# Reading a minibinder interface on the cytochrome b6-f iron-sulfur subunit

A tyrosine ends the target chain, offering an aromatic ring, a hydroxyl and backbone atoms to a binder. The target is the cytochrome b6-f complex iron-sulfur subunit from Erysipelotrichales, possibly one domain of it, and the binder is a 63-residue, three-helix minibinder.

Target sequence: MIKNRILATKELKLNCNQGKVIRYQGRLVAIYKDSQKRYFYFSPYCPHLKCVIEFNEKDQTWNCPCHGSIFDCYGHLVSGPSTKPLKRY

Starting binder: NPPMTEEEAIEEFLALAAEYGLSDEQFDRNMRRLARAMNRGEDPEEALERVVREMLAAIAAQQ

Modelled complex:
């Protein structure tokens, strides 16, 4: 039986064209909502050295703050040093 | 009550993953199952219930 206590939360509300890394008790998930209200889910760990990515709303990209890898909003690699895209769930 | 949203299903999954102490592999596998089900258009609450039920059964089988 699914517990009901989380269903009332409003902390994870995304506007269109917005990405966010959500955190719950040490677990992280990256989520992007596109202009058609479709959701995309990623591991938020850059494939290079596992730094946590951040979403840039202006550029519509996921950026790794450690070594500057850039991924598009759908997780495809734009520039390294990563050689792999974000893991998409 | 309003229907469960995809965002709420993810939050509930994260809470359950923490409660049951999932390994990284268990987390990735079940997160993928949930995300893929919802992307195919399955109702978020039904997808969550099924994925969690199967996850708990697999954990119990690891006696």
């Amino acid at each position: 039986m699914i517990k009901n206590r989380i269903l009332a939360t409003k902390e994870l509300k995304l506007n269109c064209n917005q990405g966010k890394v959500i955190r719950y008790q040490g677990r992280l998930v990256a989520i992007y909502k596109d202009s058609q209200k479709r959701y995309f889910y990623f591991s938020p760990y850059c494939p290079h050295l596992k730094c946590v990515i951040e979403f840039n709303e202006k550029d519509q990209t996921w950026n790794c703050p450690c070594h500057g890898s850039i991924f598009d909003c759908y997780g495809h690699l734009v520039s390294g040093p990563s050689t792999k895209p974000l893991k998409r769930y | 009550n309003p229907p469960m949203t995809e965002e709420e299903a993810i939050e509930e999954f994260l809470a359950l993953a923490a409660e049951y102490g999932l390994s990284d592999e268990q987390f990735d596998r079940n997160m993928r199952r949930l995300a893929r089900a919802m992307n195919r258009g399955e109702d978020p609450e039904e997808a969550l219930e099924r994925v969690v039920r199967e996850m708990l059964a697999a954990i119990a089988a690891q006696q």

All structures and binding effects here are a prediction model's plausible estimates, not measurements. Each step makes its swaps in the binder, starting from the running best.

## Step 1: Ala15→Leu

Q: How would Ala15→Leu change engagement with the target?

A: Predicted engagement is about unchanged, so alanine stays. In helix 1, it touches target Ile6 and Tyr24. Leucine keeps Tyr24 and trades Ile6 for Leu7, apparently an even exchange of hydrophobic contacts.

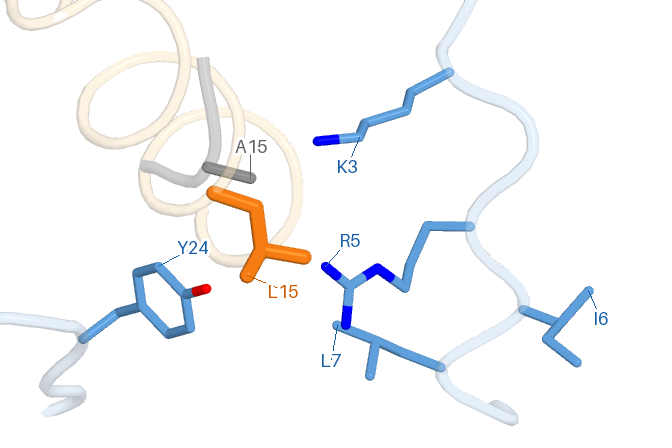
Ala15→Leu, with the old side chain gray, the new one orange, and target residues including Ile6, Leu7 and Tyr24 blue. Only one of the repeated predictions is pictured each time, with dashes for its possible hydrogen bonds; the text counts only contacts that most of the models share.

## Step 2: Glu7→Arg

Q: Does binding get worse or better with Glu7→Arg?

A: Worse, the prediction says, so glutamate stays. From helix 1, it lies against target Leu12 and hydrogen-bonds to target Tyr39 and the Leu14 backbone. The variant cannot be placed reliably; arginine presumably cannot replace glutamate as a hydrogen-bond acceptor.

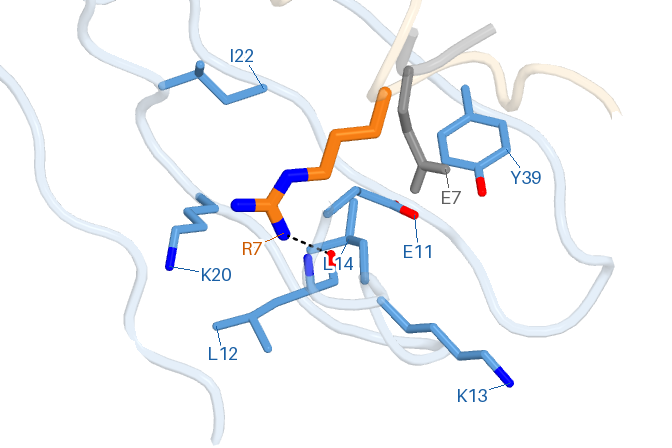
Glu7→Arg near target Leu12, Leu14 and Tyr39.

## Step 3: Ala15→Trp

Q: After Ala15→Trp, how well does this binder bind?

A: It is predicted to bind about as well as before, and alanine remains. Tryptophan exchanges target Ile6 for Arg5 and adds a hydrogen bond to Tyr24. The position seems to accept bulk without rewarding it.

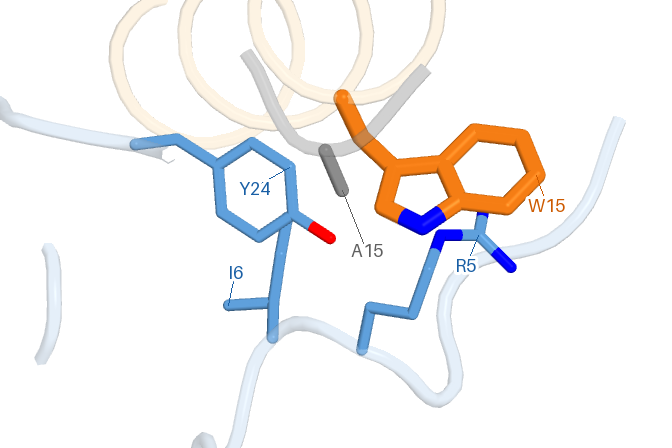
Ala15→Trp beside target Arg5, Ile6 and Tyr24.

## Step 4: Glu6→Arg and Asn39→Gln

Q: What is the impact of Glu6→Arg with Asn39→Gln on binding strength?

A: Predicted strength increases greatly, and both swaps enter the running best. In helix 1, arginine stays against target Tyr39 but lacks glutamate's hydrogen bond to Tyr41. In helix 2, glutamine preserves the bond to the target Tyr39 backbone and, being longer, also reaches Tyr41. That reach may help, but neither swap can be credited alone.

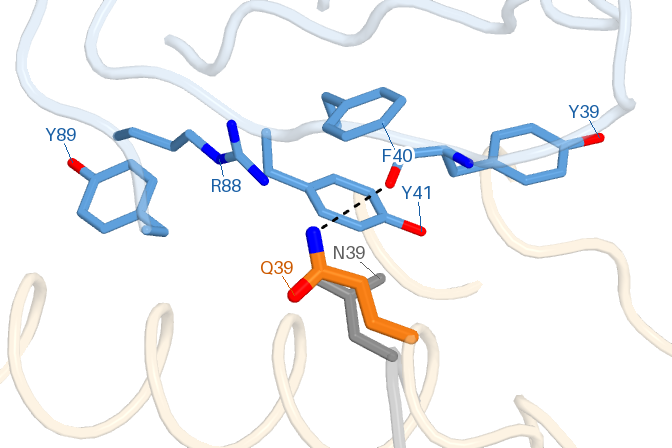
Asn39→Gln beside target Tyr39, Phe40 and Tyr41.

## Step 5: Phe27→Tyr and Glu49→Gly

Q: How would Phe27→Tyr with Glu49→Gly change engagement?

A: Modelled engagement weakens sharply, and both are dropped. Binder Phe27 in helix 2 covers target Arg27 and Val29, while Glu49 in helix 3 meets target Ile2. The variant has no dependable placement. Burying a hydroxyl or loosening a helix with glycine could be responsible.

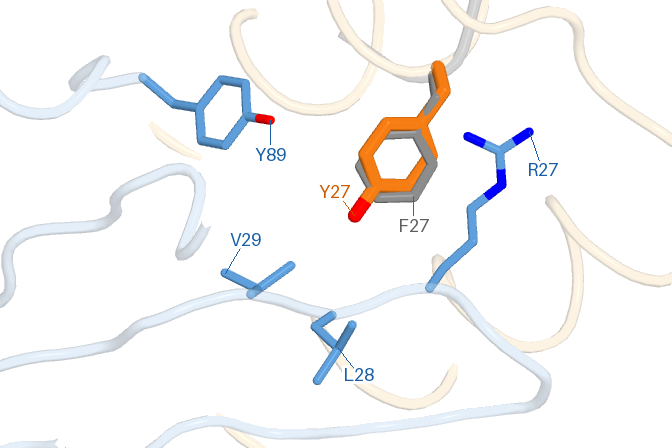
Phe27→Tyr near target Arg27 and Val29.

## Step 6: Arg36→Asn

Q: Is binding worse or better with Arg36→Asn?

A: Worse, as modelled, so arginine stays. From helix 2, it rests on target Tyr89 and hydrogen-bonds to its backbone. Asparagine only grazes that residue, probably because it is too short.

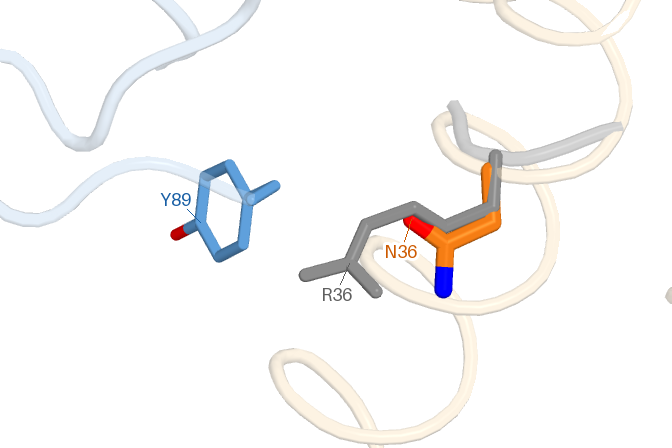
Arg36→Asn beside target Tyr89.

## Step 7: Glu12→Tyr and Leu14→Val

Q: After Glu12→Tyr and Leu14→Val, how well does the design bind?

A: Less well, by prediction, and neither helix 1 swap is kept. Tyrosine hydrogen-bonds to the target backbone at Lys3, where glutamate uses Ile6. Valine gains target Val29 but gives up leucine's contacts with Ile22 and Arg23. Its shorter reach and poorer helix-forming tendency may matter, though tyrosine could contribute.

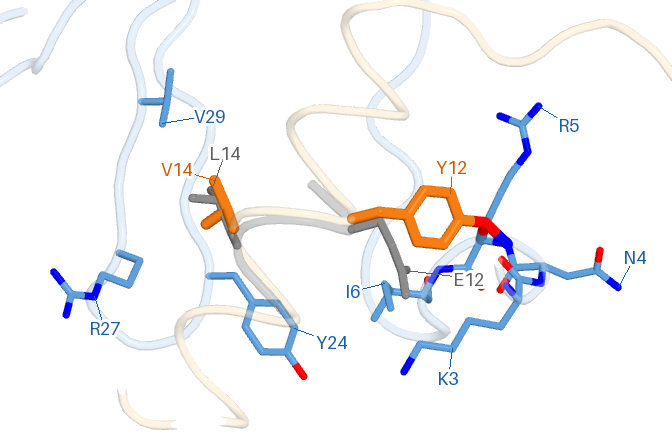
Leu14→Val and Glu12→Tyr with target Lys3, Ile6, Tyr24, Arg27 and Val29.

## Step 8: Ser23→Asp and Met31→Asp

Q: What do Ser23→Asp and Met31→Asp do to binding strength?

A: Computed strength falls steeply, and both are discarded. The loop serine only brushes target Arg27, whereas the helix 2 methionine nestles against target Val29 and Tyr89. The variant's position is uncertain, but a charge on that hydrophobic surface is a plausible cost.

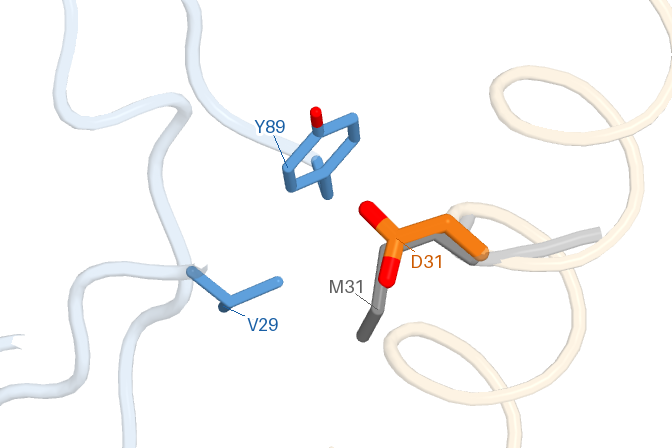
Met31→Asp, laid onto the earlier design's pose, with target Val29 and Tyr89.

## Step 9: Ala15→Arg and Ala18→Asp

Q: How would Ala15→Arg with Ala18→Asp change engagement?

A: Predicted engagement strengthens, and both helix 1 swaps join the running best. Arginine keeps alanine's contact with target Tyr24, while aspartate adds Tyr24 to an existing contact with target Gln25. Target Arg27 gains a hydrogen bond to the binder's Ala17 backbone and loses its salt bridge with binder Asp24. Fuller coverage around these target residues may explain the pair's gain.

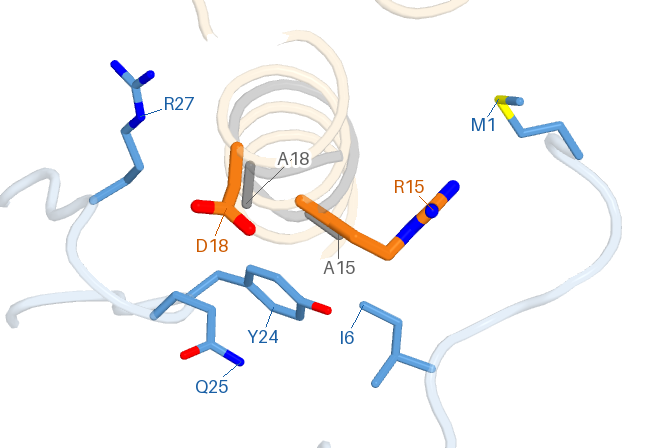
Ala18→Asp and Ala15→Arg near target Tyr24, Gln25 and Arg27.

## Step 10: Leu14→Glu and Phe27→Pro

Q: Does binding get worse or better with Leu14→Glu and Phe27→Pro?

A: Far worse, according to the prediction, so neither is kept. Leucine spans target Ile22, Arg23, Tyr24, Arg27 and Leu28, and phenylalanine covers target Arg27 and Val29. No trustworthy arrangement emerges for the variant. Glutamate may bury a charge, and proline may distort helix 2.

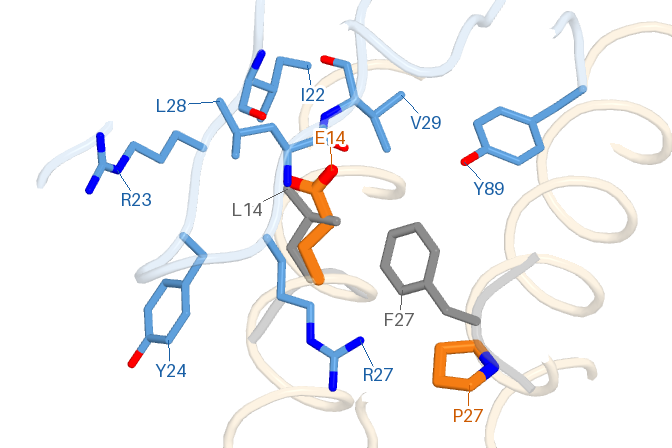
Leu14→Glu and Phe27→Pro, laid onto the earlier design's pose, with target Ile22, Tyr24, Arg27 and Val29.

## Step 11: Met38→Phe and Gln39→Leu

Q: After Met38→Phe and Gln39→Leu, how well does this binder bind?

A: It is expected to bind less well, and both helix 2 swaps are dropped. Phenylalanine touches target Tyr41 as methionine does. Leucine loses glutamine's contact with that ring and its hydrogen bond to the target Tyr39 backbone, making it the likelier cause.

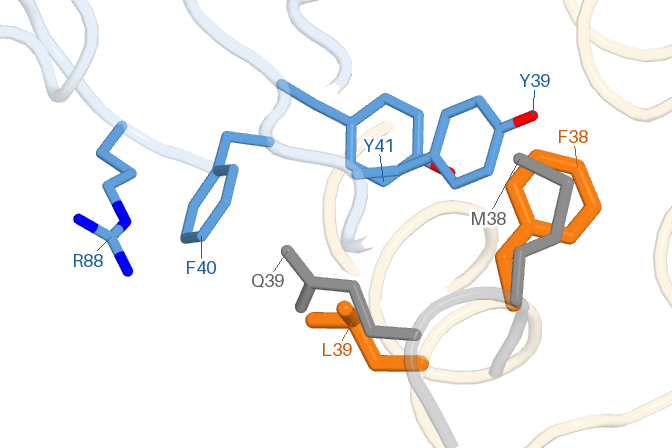
Gln39→Leu and Met38→Phe beside target Tyr39 and Tyr41.

## Step 12: Glu11→Leu

Q: What is the impact of Glu11→Leu on binding strength?

A: Predicted strength increases, and leucine joins the running best. At this helix 1 position, glutamate touches only target Ile22, while leucine fits against Leu12, Ile22 and Tyr24. A nonpolar side chain probably suits this hydrophobic patch because it avoids stripping water from a charge.

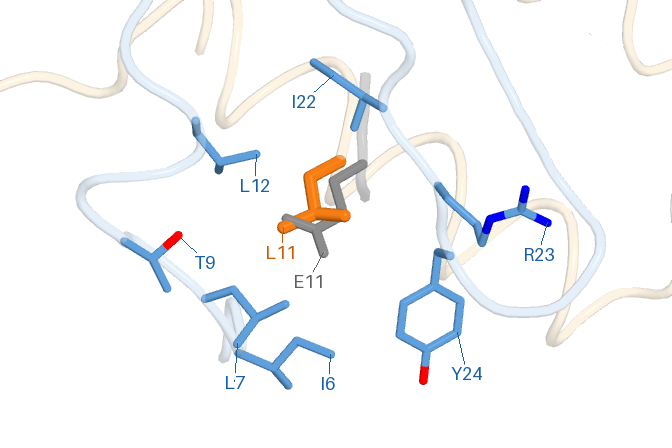
Glu11→Leu among target Leu12, Ile22 and Tyr24.

## Step 13: Arg6→His

Q: How would Arg6→His change engagement?

A: Modelled engagement hardly changes, so arginine stays. Both side chains lean on target Tyr39. Histidine adds a hydrogen bond to target Tyr41, which may merely replace a bond to water.

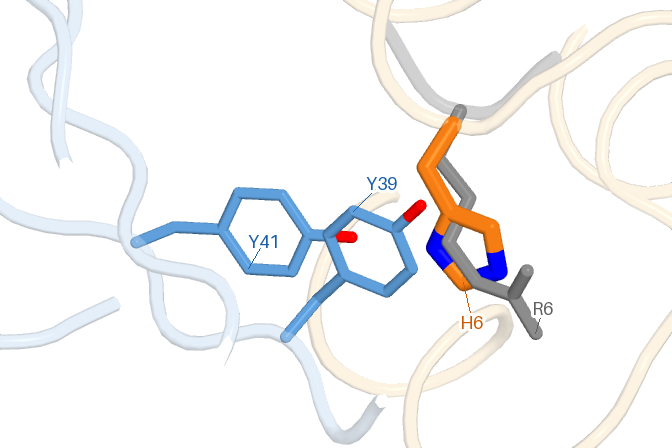
Arg6→His beside target Tyr39 and Tyr41.

## Step 14: Met4→Tyr

Q: Is binding worse or better with Met4→Tyr?

A: Most likely neither, as computed, and methionine remains. In the loop before helix 1, either side chain meets target Arg5. Binder Pro2 and Glu8 gain hydrogen bonds to the target, so contacts alone do not explain the level result.

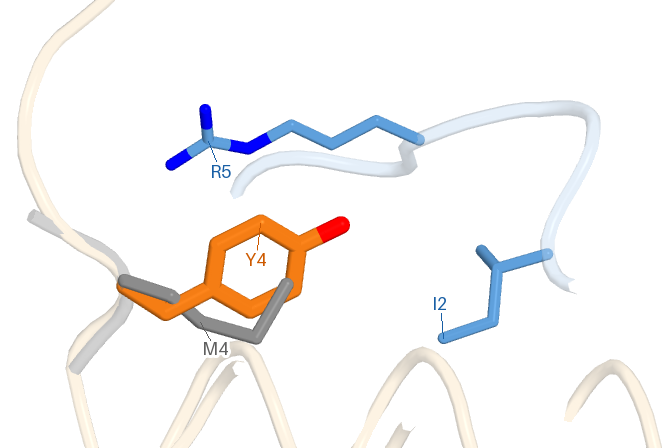
Met4→Tyr near target Ile2 and Arg5.

## Step 15: Arg6→Tyr

Q: After Arg6→Tyr, how well does the design bind?

A: About as well as before, by prediction, so arginine is retained. Tyrosine preserves the contact with target Tyr39. Since histidine also serves, a positive charge seems unnecessary here.

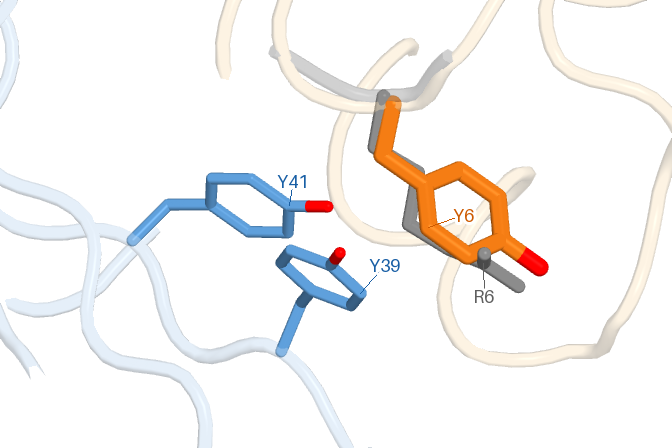
Arg6→Tyr beside target Tyr39 and Tyr41.

## Step 16: Leu22→Gln and Met31→Val

Q: What do Leu22→Gln and Met31→Val do to binding strength?

A: Predicted strength decreases greatly, and neither is kept. In the loop, glutamine retains leucine's backbone hydrogen bond to target Arg27. Valine still meets target Tyr89 but loses methionine's reach to Val29. That gap may be costly, although losing the loop leucine could also unsettle the binder.

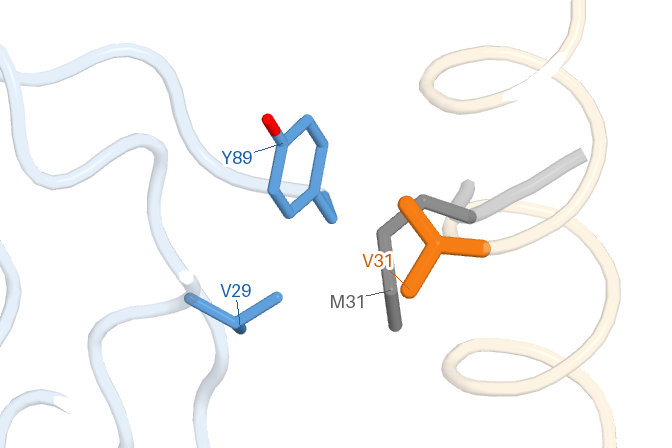
Met31→Val near target Val29 and Tyr89.

## Step 17: Met4→Val and Phe27→Arg

Q: How would Met4→Val with Phe27→Arg change engagement?

A: Computed engagement weakens sharply, and both are dropped. Valine touches target Ile2 instead of Arg5. Arginine loses phenylalanine's contact with target Val29 and brings a positive charge beside target Arg27, while binder Leu14 slips off target Ile22, Arg23 and Leu28. Repulsion and disturbed packing are likely contributors, though the swaps are not separated.

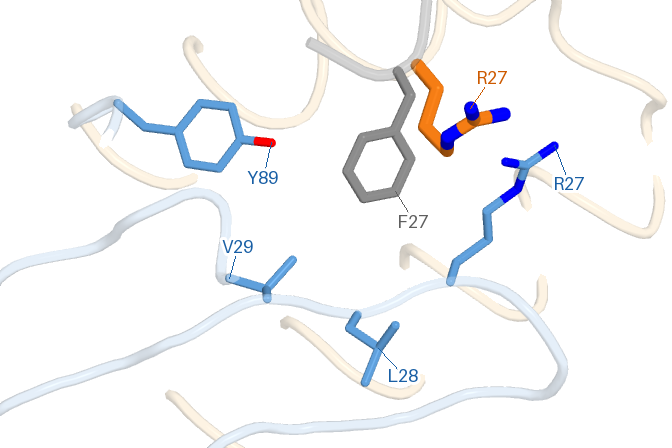
Phe27→Arg beside target Arg27 and Val29.

## Step 18: Leu14→Trp

Q: Does binding get worse or better with Leu14→Trp?

A: Much worse, the prediction says, so leucine stays. It sits among target Ile22, Arg23, Tyr24, Arg27 and Leu28, whereas the variant cannot be positioned with confidence. Tryptophan is probably too large for this space.

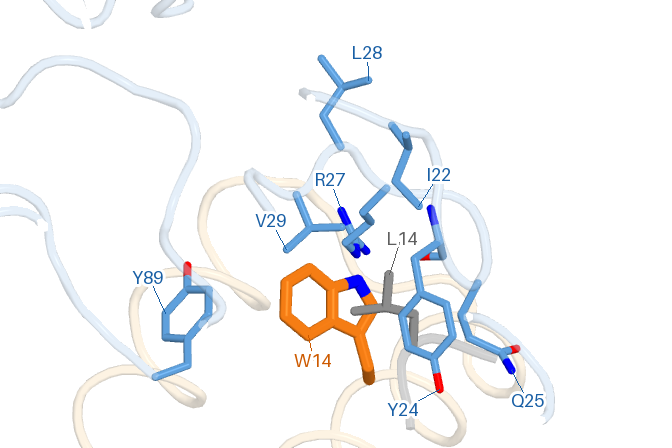
Leu14→Trp with target Ile22, Tyr24, Arg27 and Leu28.

## Step 19: Val52→Ala and Leu56→Lys

Q: After Val52→Ala and Leu56→Lys, how well does this binder bind?

A: It is expected to bind about equally well, and the running best stands. In helix 3, valine skims target Met1 and leucine rests against it. Neither replacement holds a lasting contact, suggesting that this edge contributes little.

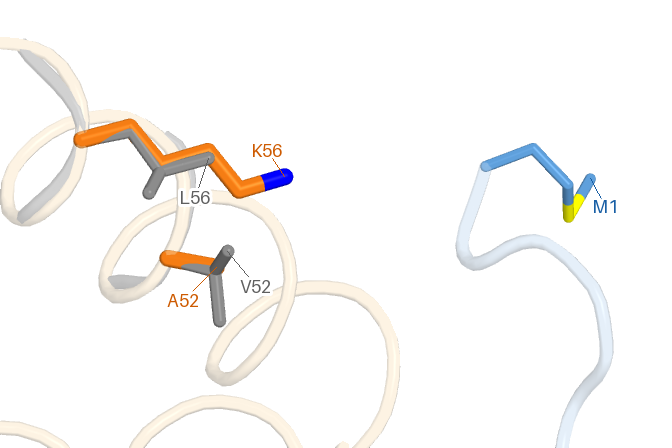
Leu56→Lys and Val52→Ala near target Met1.

## What this target wants

The overall best carries Glu6→Arg, Glu11→Leu, Ala15→Arg, Ala18→Asp and Asn39→Gln. It is predicted to bind far better than the start, with a confidently modelled interface.

Final binder: NPPMTREEAILEFLRLADEYGLSDEQFDRNMRRLARAMQRGEDPEEALERVVREMLAAIAAQQ

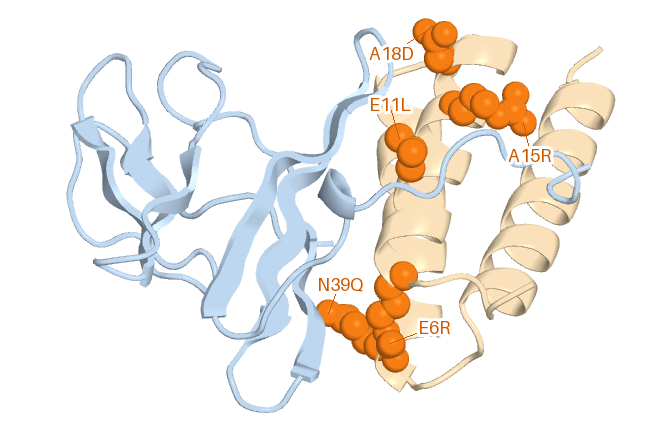
The final complex, with the target pale blue, the binder pale orange, and side chains that differ from the start as orange spheres.

The predictions favor a fitted hydrophobic center: leucines at binder positions 11 and 14 against target Ile22 and Tyr24 and, judging from paired swaps, binder Phe27 and Met31 over target Val29.

Around it, they favor polar side chains that reach the target backbone: binder Glu7 to target Leu14, binder Arg36 to target Tyr89 and, less certainly, binder Gln39 to target Tyr39. Binder Arg15 and Asp18 are favored as a pair, while positions 4, 6, 15, 52 and 56 tolerate some variety.

The predictions disfavor arginine at binder position 7, tryptophan at 14 and asparagine at 36. Paired swaps also suggest avoiding charged or shortened side chains in the hydrophobic center, a positive charge at position 27 beside target Arg27, and glycine or proline within the helices.